Fitting a nanobody to a Dehalococcoides cofactor biosynthesis protein

The surface this nanobody covers is a patchwork of greasy loop residues, exposed phenylalanines on strands and part of a helix, with glutamates scattered among them. It belongs to a dinitrogenase iron-molybdenum cofactor biosynthesis domain-containing protein from Dehalococcoides mccartyi. Every structure and binding outcome here is a computer prediction, with nothing measured at the bench.

The target: MSEAAVRDKVAVASYEGVLVNQHLGMAEQLFIYQRTDSGYVFAETRPTPEKGGGEERWKKLAEIIGDCQALLVNGIGETPNGILSDYGLAIYEVEGLVEYALEAIWQGKALRMPRRVARGCRRAMSGEGGMGCG

The starting nanobody: QVQLQESGGGSVQPGGSLTLSCAASGYTDGIKAMGWFRQAPGKENEGVAAILTRGGRTTYADSVKGRFTISRDNAKDTVYLRMNSLKPEDTAIYYCASFFYDGVTRRPKSYWGQGTQVTVSS

A model of the two together, with the target as the first chain:
């Protein structure tokens, strides 16, 4: 059986790989964690496609992280969520420690860290655009 | 390169309280967050509470929310876990962890304490 059928990694939108703290649309790279017998360990970072390009950007990203079972983000628009999910990626909109989220995924448990309220649209008051509004 | 010293564990009756502490020493400039995890007998490791170094934002597992409070002494790289209304289900070894981004190797890293036992029984 081809190794290409194995999704043994998790991708995380993060500034530093410690906290889930980037909206997908803002991330220029993703931190990639490899599944092992005792959990997930950091493997590498991968650049994301350049901004712009609409849906094609997200299809390219799906290829770049095609070996990942999950993507952890602080926020994601509806278009990338739909496209990436169609490629088989489990998308978690979460915040907090990457380590906590990875342990939960490795154990097959629901993520229990609080999300930022910003999953909904809050741009009307602050004009933060792109965060959770898609 | 970071040492974590946990203390404050022990035995209490249900409904009791304990405060755990975790002092970080050594090269602490890179710490982005500190937190507590626990492992009960026969169970997997579980995140309990975490606090960000900057801004002090906290997170909690649902099972402890409202009963446990994590806090940080800004001057000492020490975090505390105040545990109130303890239940037998809180019995576990509690581990402190610190989480870094190593700017030289450009990798996230973690350091863990040896754990302190908390036992809640009548």
């Amino acid at each position: 059986m081809s190794e290409a059928a194995v999704r043994d990694k998790v991708a995380v939108a993060s500034y530093e790989g410690v906290l889930v703290n980037q909206h997908l649309g803002m991330a220029e790279q993703l931190f990639i964690y490899q599944r092992t017998d005792s959990g997930y360990v950091f493997a590498e970072t991968r650049p994301t496609p350049e901004k712009g390009g609409g849906e094609e950007r997200w299809k390219k990203l799906a290829e770049i992280i095609g070996d990942c079972q999950a993507l952890l983000v602080n926020g994601i628009g509806e278009t990338p969520n739909g496209i990436l999910s169609d490629y088989g990626l489990a998308i978690y909109e979460v915040e907090g420690l990457v380590e906590y989220a990875l342990e939960a995924i490795w154990q097959g448990k629901a993520l229990r860290m609080p999300r930022r309220v910003a999953r909904g649209c809050r741009r009307a008051m602050s004009g933060e655009g792109g965060m959770g509004c898609g | 390169q970071v040492q974590l010293q946990e203390s404050g564990g022990g035995s209490v009756q249900p409904g009791g309280s304990l405060t755990l502490s975790c002092a970080a020493s050594g090269y602490t400039d890179g710490i982005k967050a500190m937190g507590w995890f626990r492992q009960a007998p026969g169970k997997e490791n579980e995140g309990v509470a975490a606090i960000l170094t900057r801004g002090g934002r906290t997170t909690y597992a649902d099972s402890v929310k409202g009963r446990f409070t994590i806090s940080r002494d800004n001057a000492k790289d020490t975090v505390y876990l105040r545990m109130n209304s303890l239940k037998p289900e809180d019995t576990a070894i509690y581990y402190c962890a610190s989480f870094f981004y190593d700017g030289v190797t450009r990798r996230p890293k973690s350091y863990w304490g040896q754990g302190t036992q908390v036992t809640v029984s009548s």

Numbering runs sequentially along each chain, without an antibody scheme. At the start, the binder's CDR3 loop lies across the target's Val18, Phe31 and Phe42, while CDR2 reaches Leu19, Glu95 and Leu97. Each mutant is built from the current lead and compared with it.

For the p.Tyr101Pro mutant, predicted binding strength shrinks sharply. The binder's Tyr101, in CDR3, rests on the target's Glu16 and Phe31, and with proline there no reliable complex emerges. Proline removes the aromatic ring and restricts the backbone, and either change could unseat the loop.

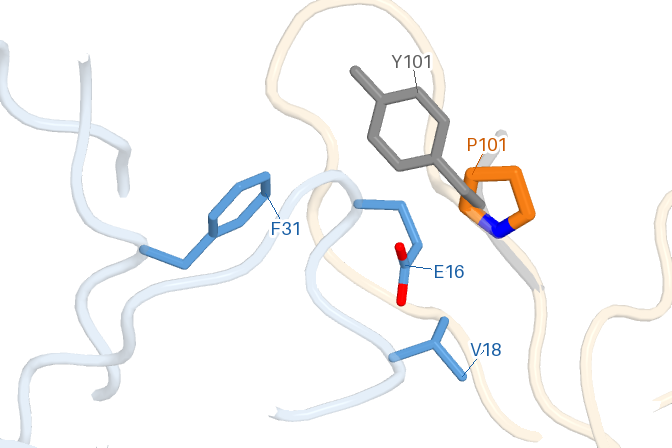
The p.Tyr101Pro mutation overlaid on the earlier pose near target Glu16, Val18 and Phe31, with the old side chain gray, the new one orange and target residues blue. Only one of the repeated predictions is pictured each time, with dashes for its possible hydrogen bonds; the text follows the consensus of the predictions, so the two can differ.

The CDR3 combination p.Arg106Leu/p.Arg107Gly/p.Pro108Leu is expected to weaken binding greatly. Originally both arginines meet the target's Phe42, Arg106 only faintly, and Pro108 sits against its Gly17, Phe31 and Phe42. The mutant has no dependable placement. Trading a rigid proline and two charges for leucines and a flexible glycine may reshape the loop, though no single mutation can be blamed.

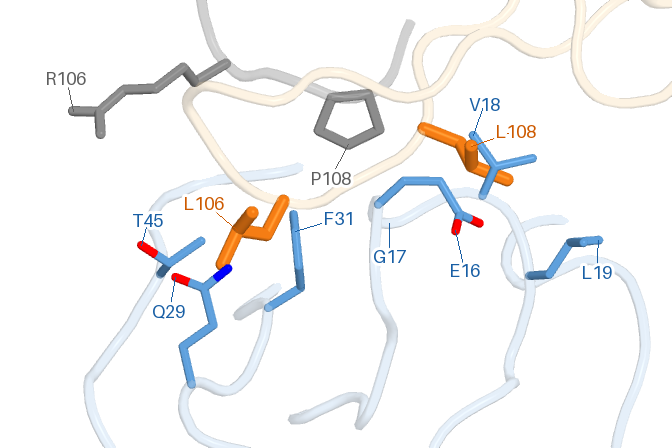
The p.Pro108Leu and p.Arg106Leu mutations overlaid on the earlier pose near target Gly17, Phe31 and Thr45.

Carrying p.Lys32Gly, the binder forms a weaker modelled interaction than the current lead. Lys32 in CDR1 leans on the target's Val18, whereas the glycine version finds no convincing fit. Lysine's hydrocarbon stem can cover a greasy neighbour, and glycine probably gives up that cover while loosening the loop.

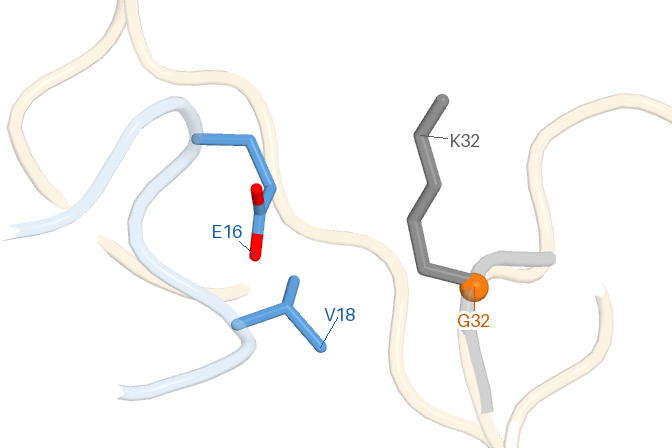
The p.Lys32Gly mutation overlaid on the earlier pose beside target Glu16 and Val18.

Next comes p.Phe99Trp, predicted to make little difference to binding. Phe99 in CDR3 contacts the target's Val18, Leu97 and Glu99. Tryptophan keeps these, reaches the target's Tyr100 and hydrogen-bonds to Glu99. The larger ring evidently fits, but the extra contacts bring no clear gain, so phenylalanine stays.

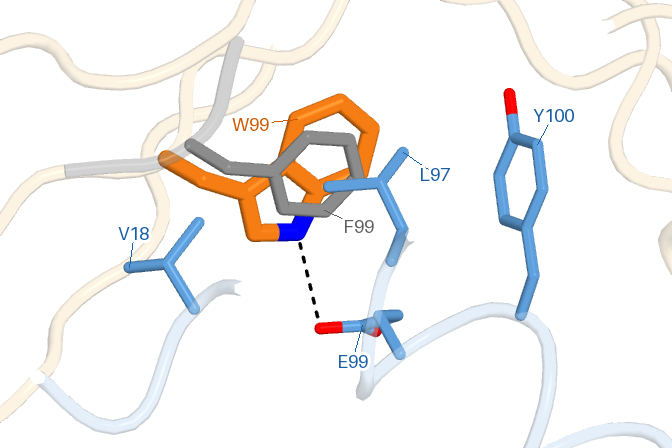
The p.Phe99Trp mutation with target Val18, Leu97, Glu99 and Tyr100.

With p.Gly30Ser/p.Leu52Asp/p.Phe100Ile, the target should be held more tightly, according to the prediction. Position 30 in CDR1 makes no lasting contact either way. In CDR2, Leu52 lay against the target's Leu19, while aspartate only grazes Leu19 and Asn21. In CDR3, position 100 swaps a faint touch on the target's Val18 for one on Glu16.

The binder also shifts. Its Lys32 leaves Val18 and joins Ala33 against the target's Glu16. In the framework, Phe37 and Glu44 lose their packing on the target's Glu99 and Gln107, but Glu46 gains a hydrogen bond to the target's Tyr100. This reseating may explain the gain, which cannot be assigned to one mutation. All three are carried forward.

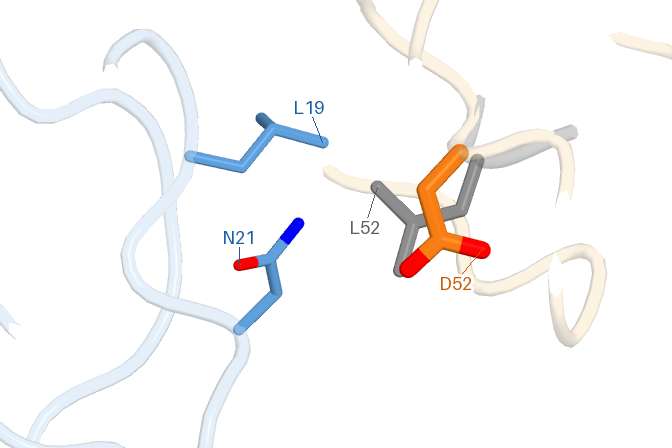
The p.Leu52Asp mutation near target Leu19 and Asn21, with the old binder overlaid on the new pose.

Bearing p.Thr53Ile, the binder is predicted to bind more strongly. Neither residue at this CDR2 position keeps a contact with the target, but neighbouring Asp52 now hydrogen-bonds to the target's Asn21. The effect looks indirect, with isoleucine perhaps settling the loop so that the carboxylate meets the amide. This mutant becomes the current lead.

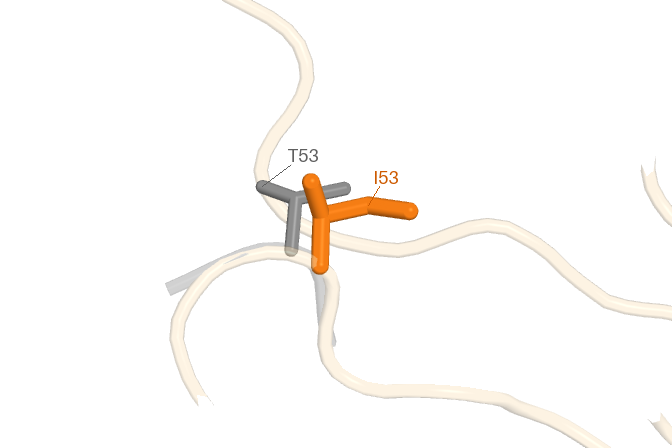
The p.Thr53Ile mutation, with no target residue near enough to draw.

For p.Tyr101Phe, computed binding strength falls steeply. In the current lead, Tyr101 nestles against the target's Gln29, Phe31 and Thr45 and hydrogen-bonds to Thr45. Phenylalanine keeps Phe31 but otherwise moves to the target's Gly17, Val18, Tyr33 and Phe42. The binder shifts, and its Glu46 loses the bond to target Tyr100. Only a hydroxyl has gone, suggesting that this group holds the ring in place.

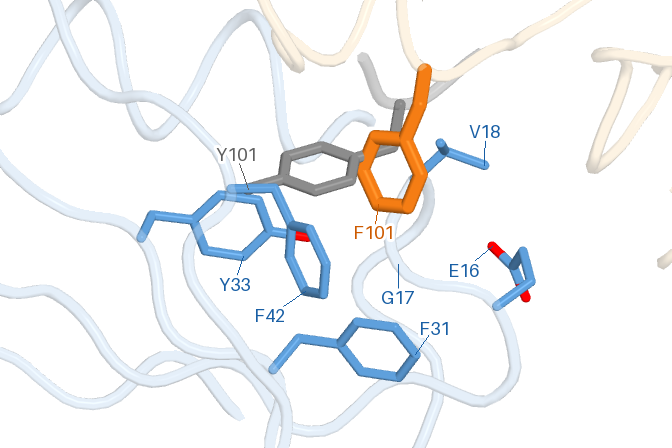
The p.Tyr101Phe mutation near target Val18, Phe31 and Phe42, with the old binder overlaid on the new pose.

The p.Arg57Lys mutation is expected to leave binding about as it is. Arg57 in CDR2 hydrogen-bonds to the target's Asn74, while lysine forms a salt bridge with its Glu95. Both long, positive side chains find a polar partner, which may make the trade even. Arginine is kept.

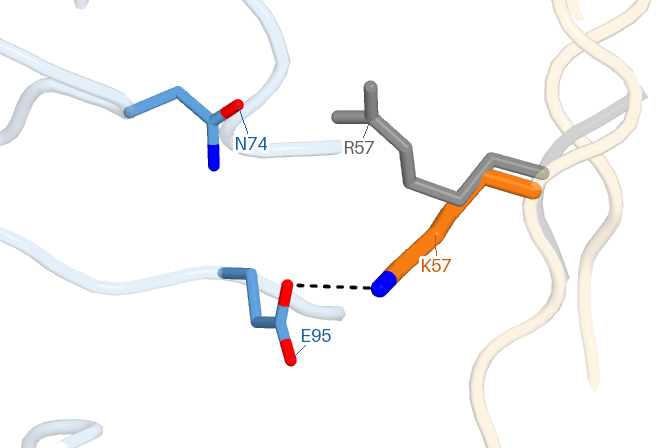
The p.Arg57Lys mutation with target Asn74 and Glu95.

Carrying p.Arg54His/p.Phe99Asn/p.Tyr101Phe, the binder makes a far weaker predicted interaction than the current lead. Arg54 in CDR2 normally lies against the target's Tyr15 and hydrogen-bonds to it, Phe99 covers the target's Glu16 and Val18, and Tyr101 holds Thr45. No credible pose survives. Since p.Tyr101Phe is very costly alone, this says little about the other two mutations.

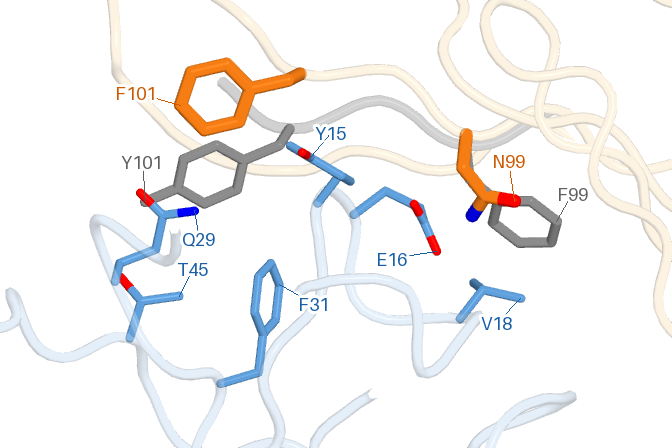
The p.Tyr101Phe and p.Phe99Asn mutations overlaid on the earlier pose near target Glu16, Val18, Phe31 and Thr45.

On to p.Ala33His/p.Thr59Val/p.Arg106Tyr, where the prediction is much reduced binding. In the current lead, Ala33 meets the target's Glu16 and Thr59 in CDR2 meets its Gly96. Arg106 lies along the target's Pro47 and makes a backbone hydrogen bond to Thr45. The mutant cannot be placed with confidence. The new rings may fit poorly, or threonine's hydroxyl may be missed, but these effects are inseparable here.

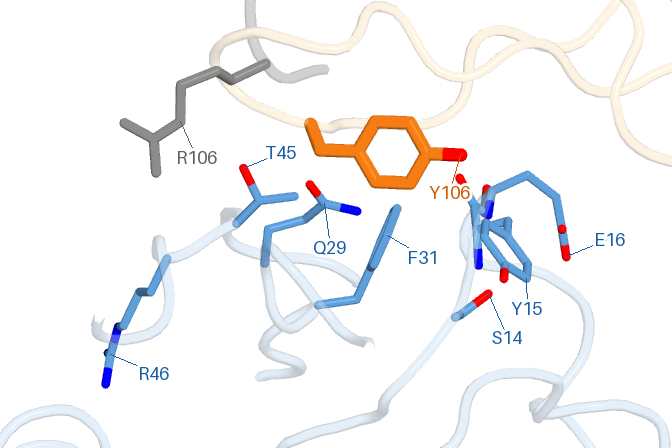
The p.Arg106Tyr mutation overlaid on the earlier pose near target Gln29, Phe31 and Thr45.

Should p.Asp52Trp/p.Thr59Ile/p.Arg106His be adopted, the modelled hold on the target would be far weaker. The binder docks differently. Trp52 lies on the target's Leu19 and Gly96 without the Asn21 bond, Ile59 moves from Gly96 to the target's Tyr100, and His106 merely brushes Phe42, away from Thr45 and Pro47. The new greasy contacts apparently do not repay the polar ones lost.

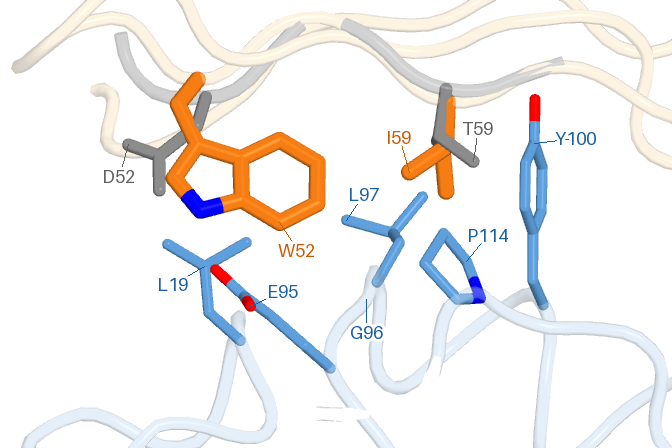
The p.Asp52Trp and p.Thr59Ile mutations near target Leu19, Gly96 and Tyr100, with the old binder overlaid on the new pose.

Bearing p.Arg106Pro, the binder is computed to bind far less strongly. Arg106's hold on the target's Thr45 and Pro47 gives way to no trustworthy complex. Proline has neither a backbone NH nor arginine's reach, so it may disrupt both the hydrogen bond and the packing.

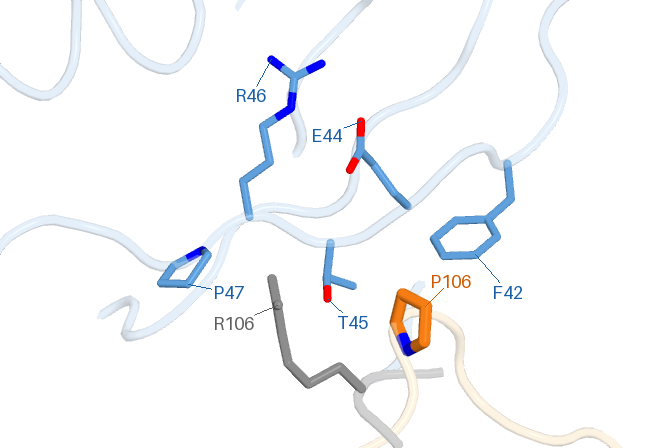
The p.Arg106Pro mutation overlaid on the earlier pose near target Phe42, Thr45 and Pro47.

For the p.Ala33Tyr mutant, expected binding strength drops a long way. Alanine in CDR1 sits against the target's Glu16, while tyrosine, in a different overall pose, contacts the target's Val18 and Glu99 and hydrogen-bonds to the latter. A ring probably needs more room than the current lead's arrangement offers.

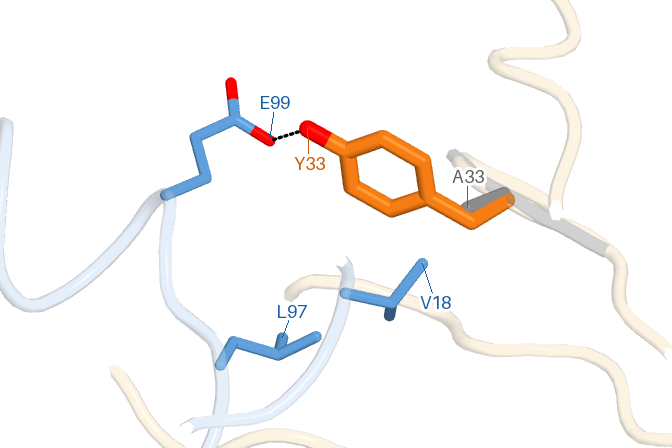
The p.Ala33Tyr mutation near target Val18, Leu97 and Glu99, with the old binder overlaid on the new pose.

The combination p.Thr59Leu/p.Tyr101Trp/p.Arg106Val is predicted to weaken binding substantially. The binder takes another orientation, with Leu59 leaving the target's Gly96 for Leu19, Asn21 and Glu95. Trp101 lies on the target's Glu16, Gly17, Phe31 and Phe42, and Val106 touches its Val41 and pairs backbones with Phe42. Both hydrogen bonds to Thr45 are gone, a plausible cause, although the three mutations cannot be untangled.

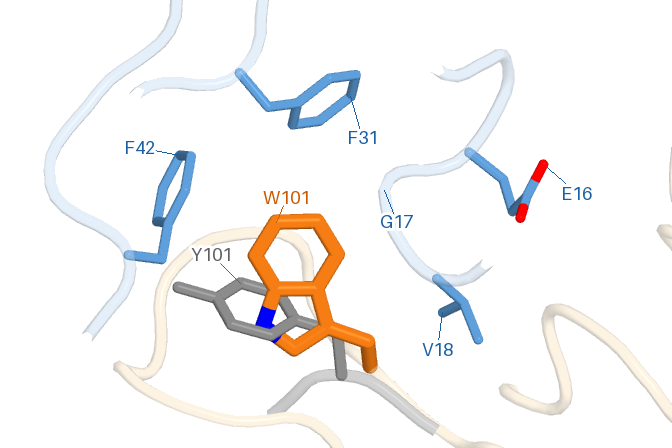
The p.Tyr101Trp mutation near target Glu16, Phe31 and Phe42, with the old binder overlaid on the new pose.

Carrying p.Ile53Thr/p.Ile100Thr/p.Gly103Arg, the binder has a weaker predicted interaction than the current lead. None of the three old residues steadily contacts the target, and neither does Thr53. In CDR3, Thr100 and Arg103 just skim the target's Glu16 and Glu28, respectively. Asp52 loses its bond to the target's Asn21, consistent with a supporting role for Ile53, though the other mutations may contribute.

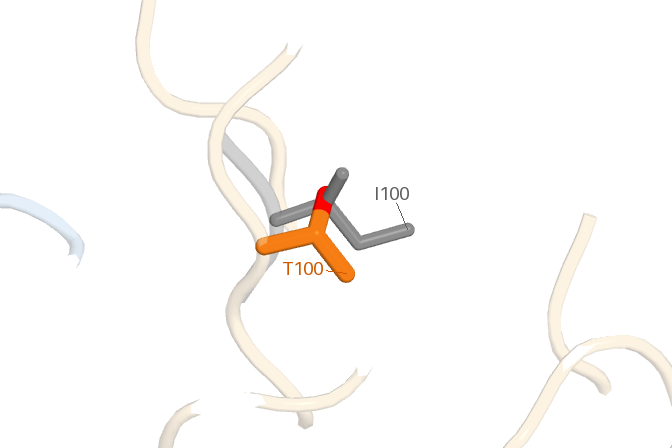
The p.Ile100Thr mutation, with no target residue near enough to draw.

With p.Tyr101Arg, the forecast is a large reduction in binding. Arginine keeps the target's Phe31 but gives up Gln29 and Thr45, bonding instead to the backbone of its Tyr15. As the binder shifts, its Glu46 and Ala61 lose the target's Tyr100, and Arg106 loses its bond to Thr45. A flexible, charged chain seems unable to replace tyrosine's ring and hydroxyl.

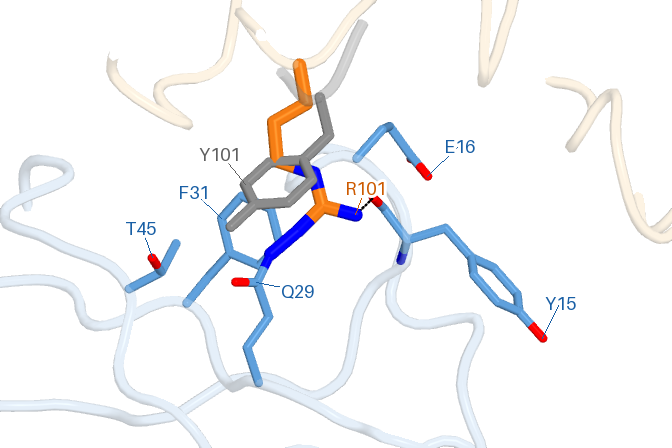
The p.Tyr101Arg mutation with target Tyr15, Gln29, Phe31 and Thr45.

The best design overall carries p.Gly30Ser/p.Leu52Asp/p.Thr53Ile/p.Phe100Ile. It is predicted to bind far better than the starting nanobody, with a confidently modelled interface.

Its sequence: QVQLQESGGGSVQPGGSLTLSCAASGYTDSIKAMGWFRQAPGKENEGVAAIDIRGGRTTYADSVKGRFTISRDNAKDTVYLRMNSLKPEDTAIYYCASFIYDGVTRRPKSYWGQGTQVTVSS

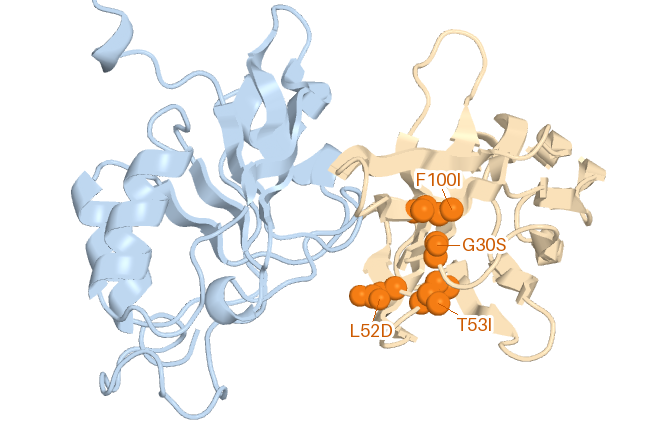
The whole final complex, with the target pale blue, the binder pale orange and side chains that differ from the start as orange spheres.

The predictions favor a binder whose CDR3 grips the target's strands. Tyrosine at 101 offers a ring to Phe31 and a hydroxyl to Thr45, Arg106 meets Thr45 and Pro47, and Pro108 covers Phe31 and Phe42. Against the target's loops, they favor a small residue at 33 and lysine at 32 beside Glu16, and aspartate at 52 facing Asn21, apparently supported by Ile53. Position 57 accepts arginine or lysine, and 99 accepts either large aromatic tried, at least in the starting pose. The binder's Arg54 on target Tyr15, Thr59 on Gly96, and framework Glu46, Gly47 and Ala61 along the Glu99 and Tyr100 helix complete the interface, though none is tested alone.

The predictions argue against replacing Tyr101, even with phenylalanine, and against proline at 106, glycine at 32 or bulk at 33. Extra contacts are no guarantee of stronger predicted binding, especially when they come at the cost of the hydrogen bonds to the target's Thr45, Asn21 and Tyr100.